Client: The target is small, acid-soluble spore protein I from Domibacillus, or possibly one domain of it: MNLRNAIIQNLHGQNENQLSATIQDAVAQGEEKTLPGLGVMFELFWKNSQNDEKQVVLQKMASALQS

The starting nanobody, numbered sequentially along its chain, is: QVQLQESGGGLVQAGGSLRLSCAASERLLSRATMGWFRQGPGKEREFAAAISRSSGLTYYADSVKGRFTISRDNDKNTVYLQMNSLKPDDTAVYYCAAAEEFSFTAEQFAEEVKYWGQGTQVTVSS

Co-folded model of the target and the binder:
């Protein structure tokens, strides 16, 4: 099983509260090994969101990347 | 230093159930992961199940998925492994394991394990 599929399989069935805690733990860990999991979660969001939802996220990401 | 103490092992008939417990001597970090590995006769130690302390993210080896359930009681620094529909192939020494790291997968967890229990024997007779 490749890394993407293993992460999706392990996340399967998590509710919104559990997903929130998972993101918080992965971000707090702050290590290279958690980046693929956060990436898969972002991909799930992106594939299942409408354009207005994506734009809010993009504005925040662009703002965070300014000095 | 964190010490892990397993309990609940024993002899059980095929198709039966057993519940393992593992208590940590100290509270782990909120992002820590605890879990179980097992080693059957003549086999290498293999991952069985894990749970993240804070998020409750759980994951399982394919061989136990649907039959085993891992859970935790953070106030007691304890994790549990409920094993249902046991088969003779589940016969093994079950080791509690802990990492002070968050992991998304069993492979990540296995690399990060810092503490091991002594193991508890589970024997499933036909």
């Amino acid at each position: 099983m490749n890394l993407r599929n293993a992460i999706i399989q392990n996340l399967h069935g998590q509710n919104e509260n559990q997903l929130s805690a998972t993101i918080q733990d992965a971000v707090a860990q702050g290590e290279e090994k958690t980046l693929p999991g956060l990436g898969v979660m972002f991909e799930l969001f992106w594939k299942n969101s409408q354009n207005d939802e994506k734009q809010v996220v993009l504005q925040k990401m662009a703002s965070a990347l300014q000095s | 230093q964190v010490q892990l103490q397993e309990s609940g092992g024993g002899l059980v008939q095929a198709g039966g159930s057993l519940r393992l417990s593992c208590a940590a001597s100290e509270r782990l970090l909120s992002r820590a992961t605890m879990g179980w590995f097992r080693q059957g006769p003549g086999k290498e130690r293999e991952f069985a199940a894990a749970i993240s302390r804070s998020s409750g993210l759980t994951y399982y080896a394919d061989s136990v998925k649907g039959r085993f359930t891992i859970s935790r009681d953070n106030d007691k620094n304890t994790v549990y492994l409920q094993m249902n529909s046991l088969k003779p192939d589940d016969t093994a020494v079950y080791y509690c394991a802990a990492a002070e790291e968050f992991s998304f997968t069993a492979e990540q967890f296995a690399e990060e394990v810092k503490y091991w229990g002594q193991g508890t024997q589970v024997t499933v007779s036909s």

Consultant: All structures and changes in binding discussed here are computed, not measured.

Client: Would Ser55Trp, in CDR2, bind less well than the starting design?

Consultant: Yes, less well, by prediction. The binder's Ser55 rests against the target's Ala21 and forms a backbone hydrogen bond with Asp25. With tryptophan, no reliable pose emerges. The large ring may not fit so close to a helix, and serine stays.

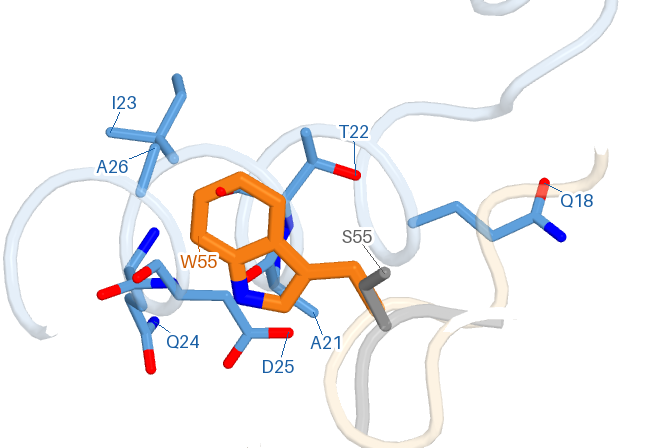
Ser55Trp overlaid on the earlier pose near target Ala21 and Asp25, with the old side chain gray, the new one orange and target residues blue. Throughout, dashed lines are the polar contacts of just the one model drawn; the text counts only contacts that most of the models share.

Client: Glu101Lys in CDR3: good idea or bad idea for binding?

Consultant: Good idea, predicted affinity rises. The binder's Glu101 hydrogen-bonds to the target's Gln29 and forms a salt bridge with Lys33, but sits near the like charge of Glu31. Lysine gives up those bonds, still touches Gln29, and pairs with Glu31. Turning repulsion into attraction probably outweighs the losses, which include binder Glu112's packing on Lys33. This becomes the parent, the design that further changes build on.

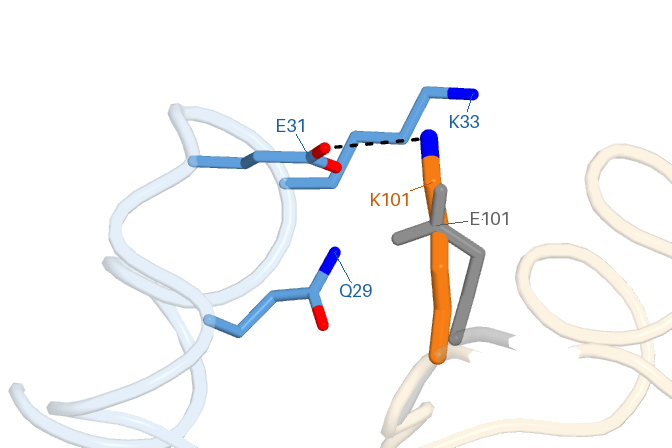
Glu101Lys with target Gln29, Glu31 and Lys33.

Client: Classify Phe104Leu, in CDR3, as affinity-enhancing, affinity-reducing or neutral.

Consultant: Affinity-reducing, in the prediction. The binder's Phe104 nestles among the target's Ile7, Thr22, Ala26, Thr34, Gly37 and Met41, while its backbone hydrogen-bonds to Asn10. The leucine design has no dependable pose. Leucine is hydrophobic too, but probably lacks the reach and flat shape to fill this largely nonpolar pocket between helices.

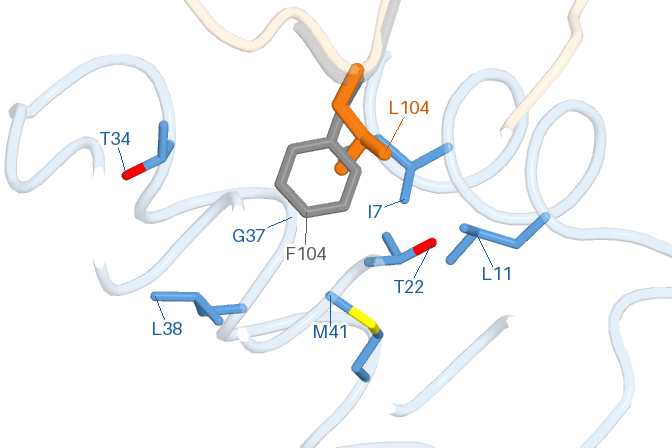
Phe104Leu among target Ile7, Thr22, Thr34, Gly37 and Met41.

Client: Are Phe102Tyr and Phe104Ile together likely to make the binder stickier?

Consultant: No, it is predicted to be far less sticky than the parent. The binder's Phe102, also in CDR3, lies against the target's Thr22, Asp25 and Ala26, with a backbone hydrogen bond to Gln29. Adding a hydroxyl there and removing the ring at 104 leaves no trustworthy pose. Isoleucine may underfill the pocket, but either change could be responsible.

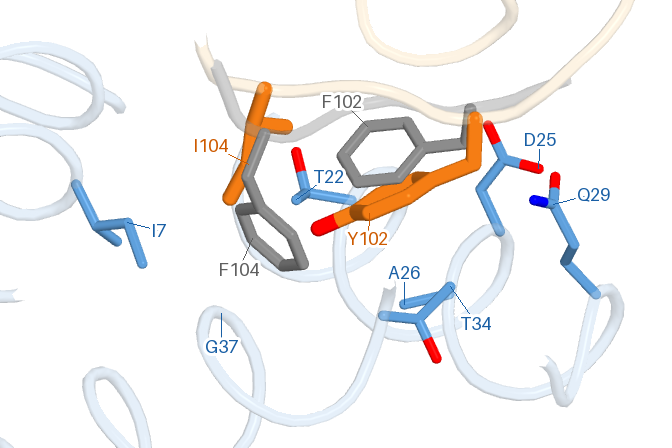
Phe102Tyr and Phe104Ile near target Ile7, Thr22, Asp25, Ala26 and Thr34.

Client: Would Phe102His with Glu112Gln, both in CDR3, bind less well than the parent?

Consultant: Yes, the computed binding is weaker, and the pose is uncertain. Histidine puts a smaller, more polar ring where phenylalanine meets the target's Thr22, Asp25 and Ala26. Glutamine removes the binder's charge at 112, which would ease a repulsion with target Glu31 but sacrifice a salt bridge with Lys33. Their effects cannot be separated, and neither is kept.

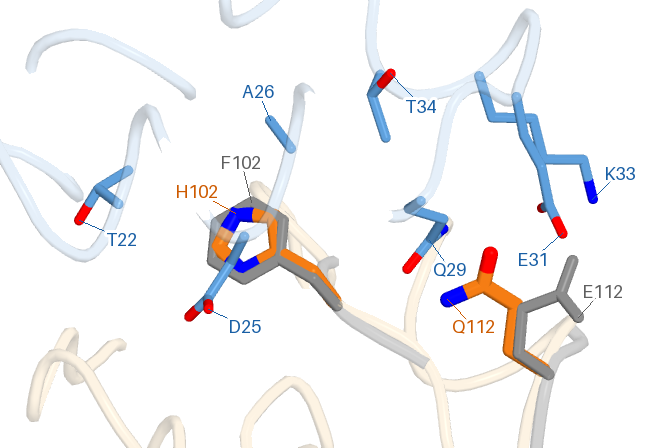
Phe102His and Glu112Gln near target Thr22, Asp25, Ala26, Glu31 and Lys33.

Client: Phe104Tyr alone: good idea or bad idea?

Consultant: Bad idea; predicted binding drops. Tyrosine keeps the contacts with the target's Ile7, Thr34, Gly37 and Asn10, and adds hydrogen bonds to the backbone of Thr34 and Leu38. However, it no longer packs against Thr22, Ala26 or Met41. Binder Thr105 gains contact with target Ala6, while binder Arg31 loses its hydrogen bond to Gln29. The hydroxyl seems to find partners at the expense of the ring's fit.

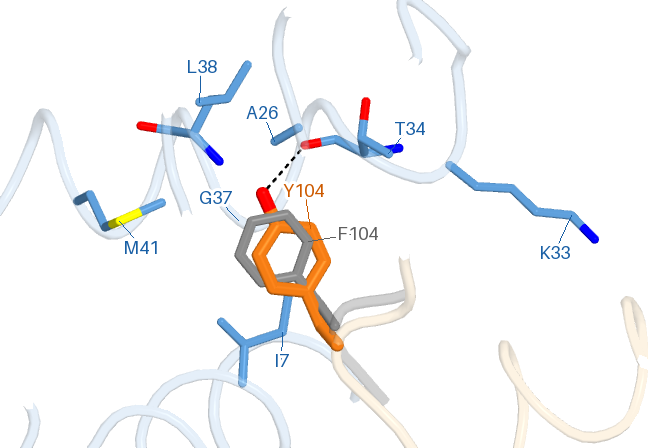
Phe104Tyr among target Ile7, Ala26, Thr34, Gly37, Leu38 and Met41.

Client: How would you classify Thr58Lys, in CDR2, combined with Phe104Leu?

Consultant: As affinity-reducing, according to the prediction. The binder's Thr58 only grazes the target's Asn10, and the design has no well-defined pose. Phe104Leu already fares worse alone, so the lost ring could account for this. Lysine does not rescue it, and its own effect is unknown.

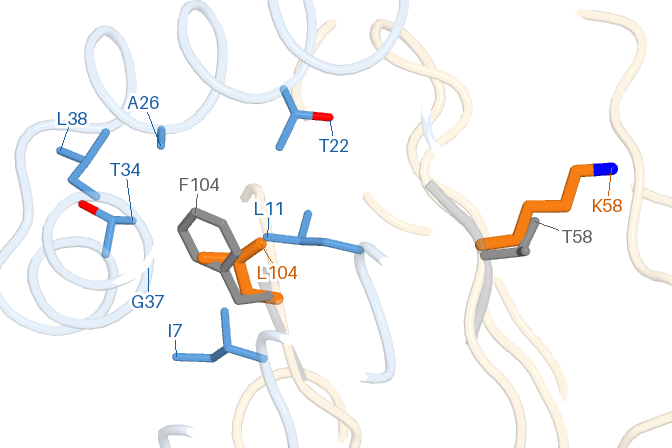
Thr58Lys and Phe104Leu, with target Ile7, Leu11, Thr22, Thr34 and Leu38 drawn.

Client: Is Ser30Glu in CDR1, with Leu57Phe in CDR2, likely to make the binder stickier?

Consultant: Yes, it is expected to be stickier. The binder's Leu57 touches the target's Leu11 and Gln14, whereas phenylalanine covers Asn10, Leu11 and Thr22. Binder Ser30 just brushes target Asp25, and glutamate makes no lasting contact. Nearby, binder Arg53 gains a salt bridge and Ser54 a hydrogen bond to Asp25, while binder Arg31 trades its earlier contacts for a backbone hydrogen bond to Gln29. Broader packing by the ring is plausible as the cause, though neither change is isolated. Both enter the parent.

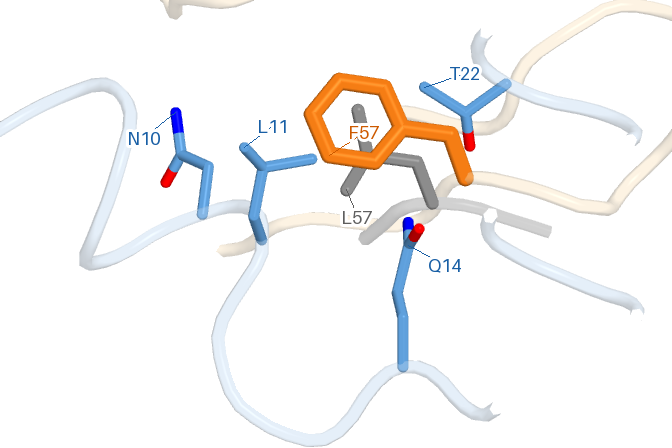
Leu57Phe with target Asn10, Leu11, Gln14 and Thr22.

Client: Would Ser54Tyr, in CDR2, bind less well than this parent?

Consultant: Yes, it is modelled as binding less well. The binder's Ser54 hydrogen-bonds to the target's Asp25, and tyrosine merely leans on it. Binder Ser55 gains packing, but Phe57 shifts from target Thr22 to Gln14, and binder Arg31 and Phe102 lose contacts with Gln29. In this parent, the ring apparently does not repay the lost bond and the disturbance. Serine stays.

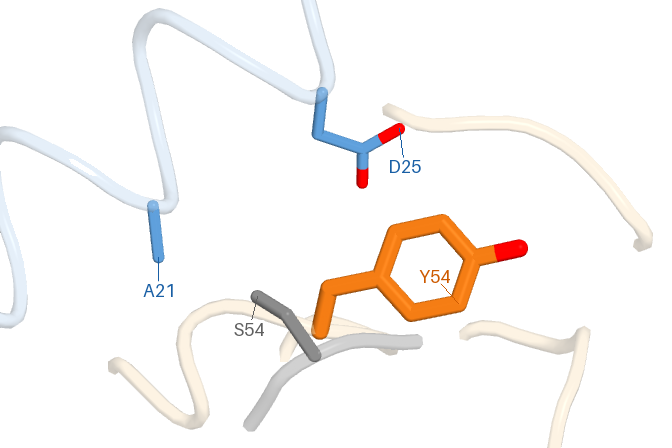
Ser54Tyr beside target Ala21 and Asp25.

Client: Phe102Leu: good idea or bad idea?

Consultant: Bad idea; computed binding falls sharply. Leucine still touches the target's Asp25 and Ala26 and has a backbone hydrogen bond to Gln29, but loses phenylalanine's packing on Thr22 and Gln29. Binder Ser55 picks up contacts, yet binder Arg31, Asp62 and Phe104 lose theirs with target Gln29, Gln9 and Leu38, respectively. The broad ring probably both covers this helix and steadies the surrounding interface.

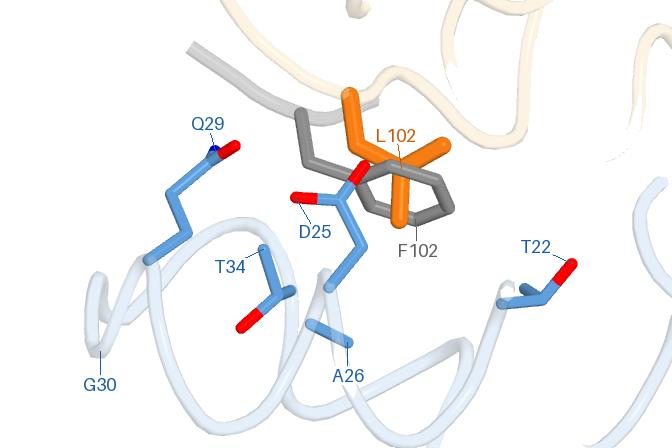
Phe102Leu against target Thr22, Asp25, Ala26 and Gln29.

Client: Classify Phe104Ala with Glu111Tyr, both in CDR3.

Consultant: Strongly affinity-reducing, as predicted, with no credible pose. Alanine would leave the pocket around the target's Ile7, Gly37 and Met41 mostly empty, and tyrosine cannot reproduce binder Glu111's salt bridge with Lys33. Both losses could matter, in unknown shares.

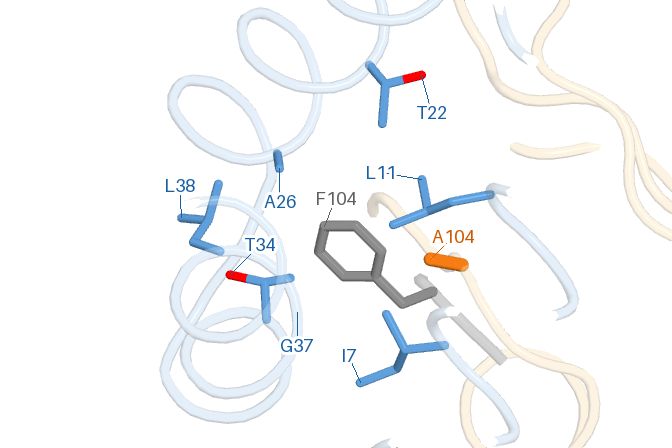
Phe104Ala overlaid on the earlier pose among target Ile7, Thr22, Thr34, Gly37 and Leu38.

Client: Is Tyr59Arg in CDR2, with Phe104Arg, likely to make the binder stickier?

Consultant: No, much less sticky is the prediction, and the binder finds no settled position. Its Tyr59 normally rests on the target's Asn10, and Phe104 fills the pocket. Burying arginine's charge among nonpolar side chains is probably costly, although the change at 59 may also contribute.

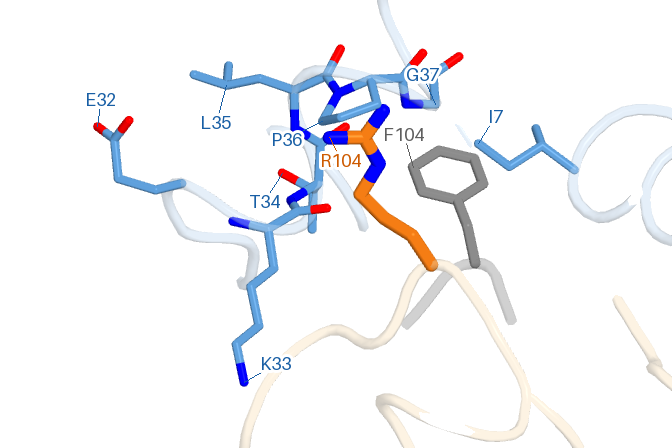
Phe104Arg overlaid on the earlier pose near target Ile7, Lys33, Thr34 and Gly37.

Client: Would Phe104His bind less well than the parent?

Consultant: Yes, far less well by prediction, again without a reliable pose. Histidine is flat and aromatic, but smaller than phenylalanine, and its nitrogens need polar partners. The target's Ile7, Ala26, Leu38 and Met41 offer hydrophobic side chains instead, so a ring alone seems insufficient.

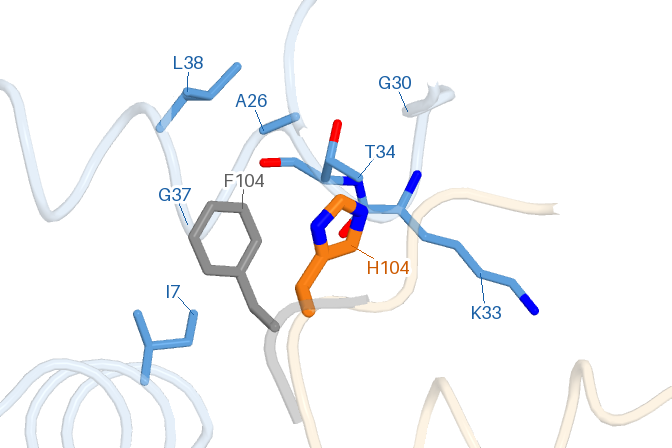
Phe104His overlaid on the earlier pose among target Ile7, Ala26, Thr34, Gly37 and Leu38.

Client: Leu29Ser in CDR1: good idea or bad idea?

Consultant: Good idea, modelled affinity rises. Neither leucine nor serine holds a contact with the target, so direct contacts do not explain it. The binder's Arg31 now forms a salt bridge with target Asp25 and packs on Ala28 and Gln29, giving up its backbone hydrogen bond. Binder Arg53 and Ser54 lose their bonds to Asp25. Serine may let the loop settle differently, and it joins the parent.

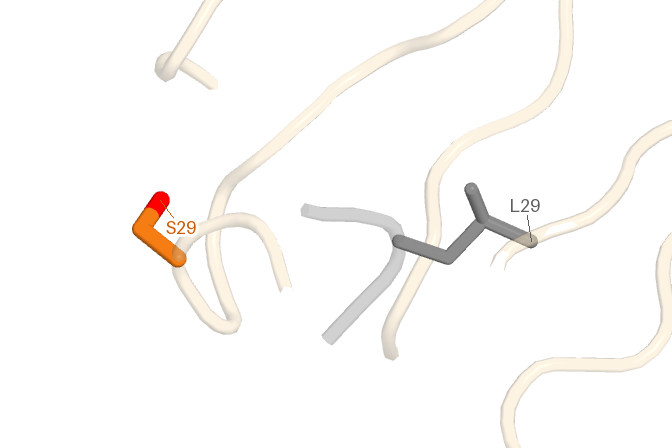
Leu29Ser, with the old binder overlaid on the new pose and no target residue near enough to draw.

Client: Classify Ser54Tyr together with Thr105Ile, in CDR3.

Consultant: Affinity-enhancing, in the prediction. Isoleucine extends the binder's contact at 105 from the target's Ala6 to Ile7, a natural hydrophobic match. Binder Ser54 now scarcely reaches Asp25, whereas tyrosine packs along Ala21, Gln24 and Asp25 and hydrogen-bonds to Gln24. Unlike in the earlier parent, it has no serine hydrogen bond to displace. That may make it useful here, or isoleucine may carry the gain. Both are kept.

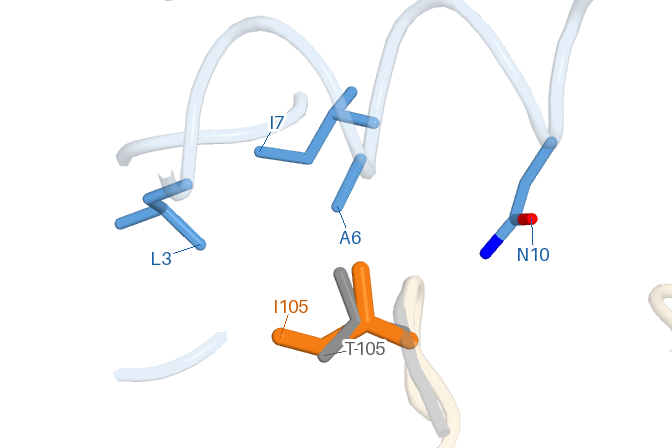
Thr105Ile with target Leu3, Ala6, Ile7 and Asn10.

Client: Is Phe57Trp likely to make the binder stickier?

Consultant: No, it is expected to be far less sticky. Tryptophan touches the same target residues as phenylalanine: Asn10, Leu11, Gln14 and Thr22. Elsewhere, binder Arg31 loses its packing on Gln29, binder Asp62 loses its hydrogen bond to Gln9, and binder Glu112 comes near the like charge of Glu31. The larger ring may nudge the whole binder, but the contacts do not fully explain so large a drop.

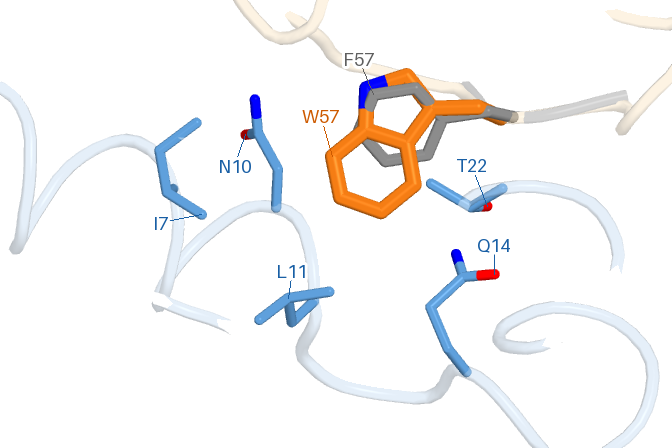
Phe57Trp with target Asn10, Leu11, Gln14 and Thr22.

Client: Which design is best overall?

Consultant: The one carrying Leu29Ser, Ser30Glu, Ser54Tyr, Leu57Phe, Glu101Lys and Thr105Ile. It is predicted to bind far better than the start, with a confidently modelled interface.

Its sequence is: QVQLQESGGGLVQAGGSLRLSCAASERLSERATMGWFRQGPGKEREFAAAISRYSGFTYYADSVKGRFTISRDNDKNTVYLQMNSLKPDDTAVYYCAAAEKFSFIAEQFAEEVKYWGQGTQVTVSS

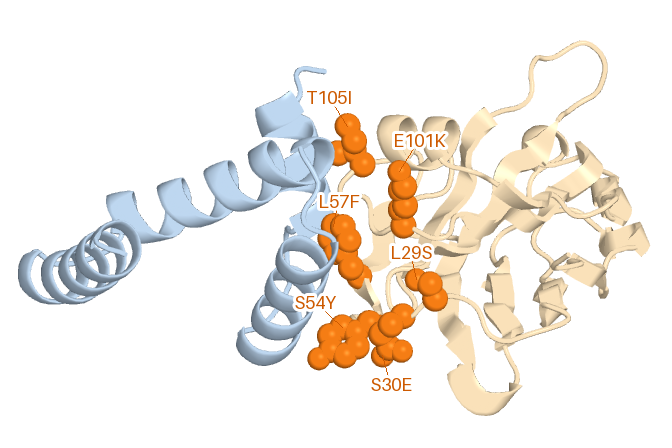
The final complex, with the target pale blue, the binder pale orange and side chains that differ from the start as orange spheres.

Client: What does this target want from a binder?

Consultant: The predictions favor phenylalanine at binder positions 104, in the pocket lined by target Ile7, Ala26, Gly37 and Met41, and 102, against the helix bearing Asp25 and Gln29. They also favor phenylalanine at 57 over target Leu11, isoleucine at 105 and tyrosine at 54, though each comes in with another change and tyrosine alone fares worse in an earlier parent.

Around that core, they favor complementary charges: binder Lys101 facing target Glu31, Arg31 facing Asp25, and Glu111 and Glu112 facing Lys33. Serine suits 55, and helps at 29, apparently indirectly.

They argue against tryptophan at 55 or 57, an acid at 101, and smaller or more polar replacements at 102 and 104, even ones that add hydrogen bonds.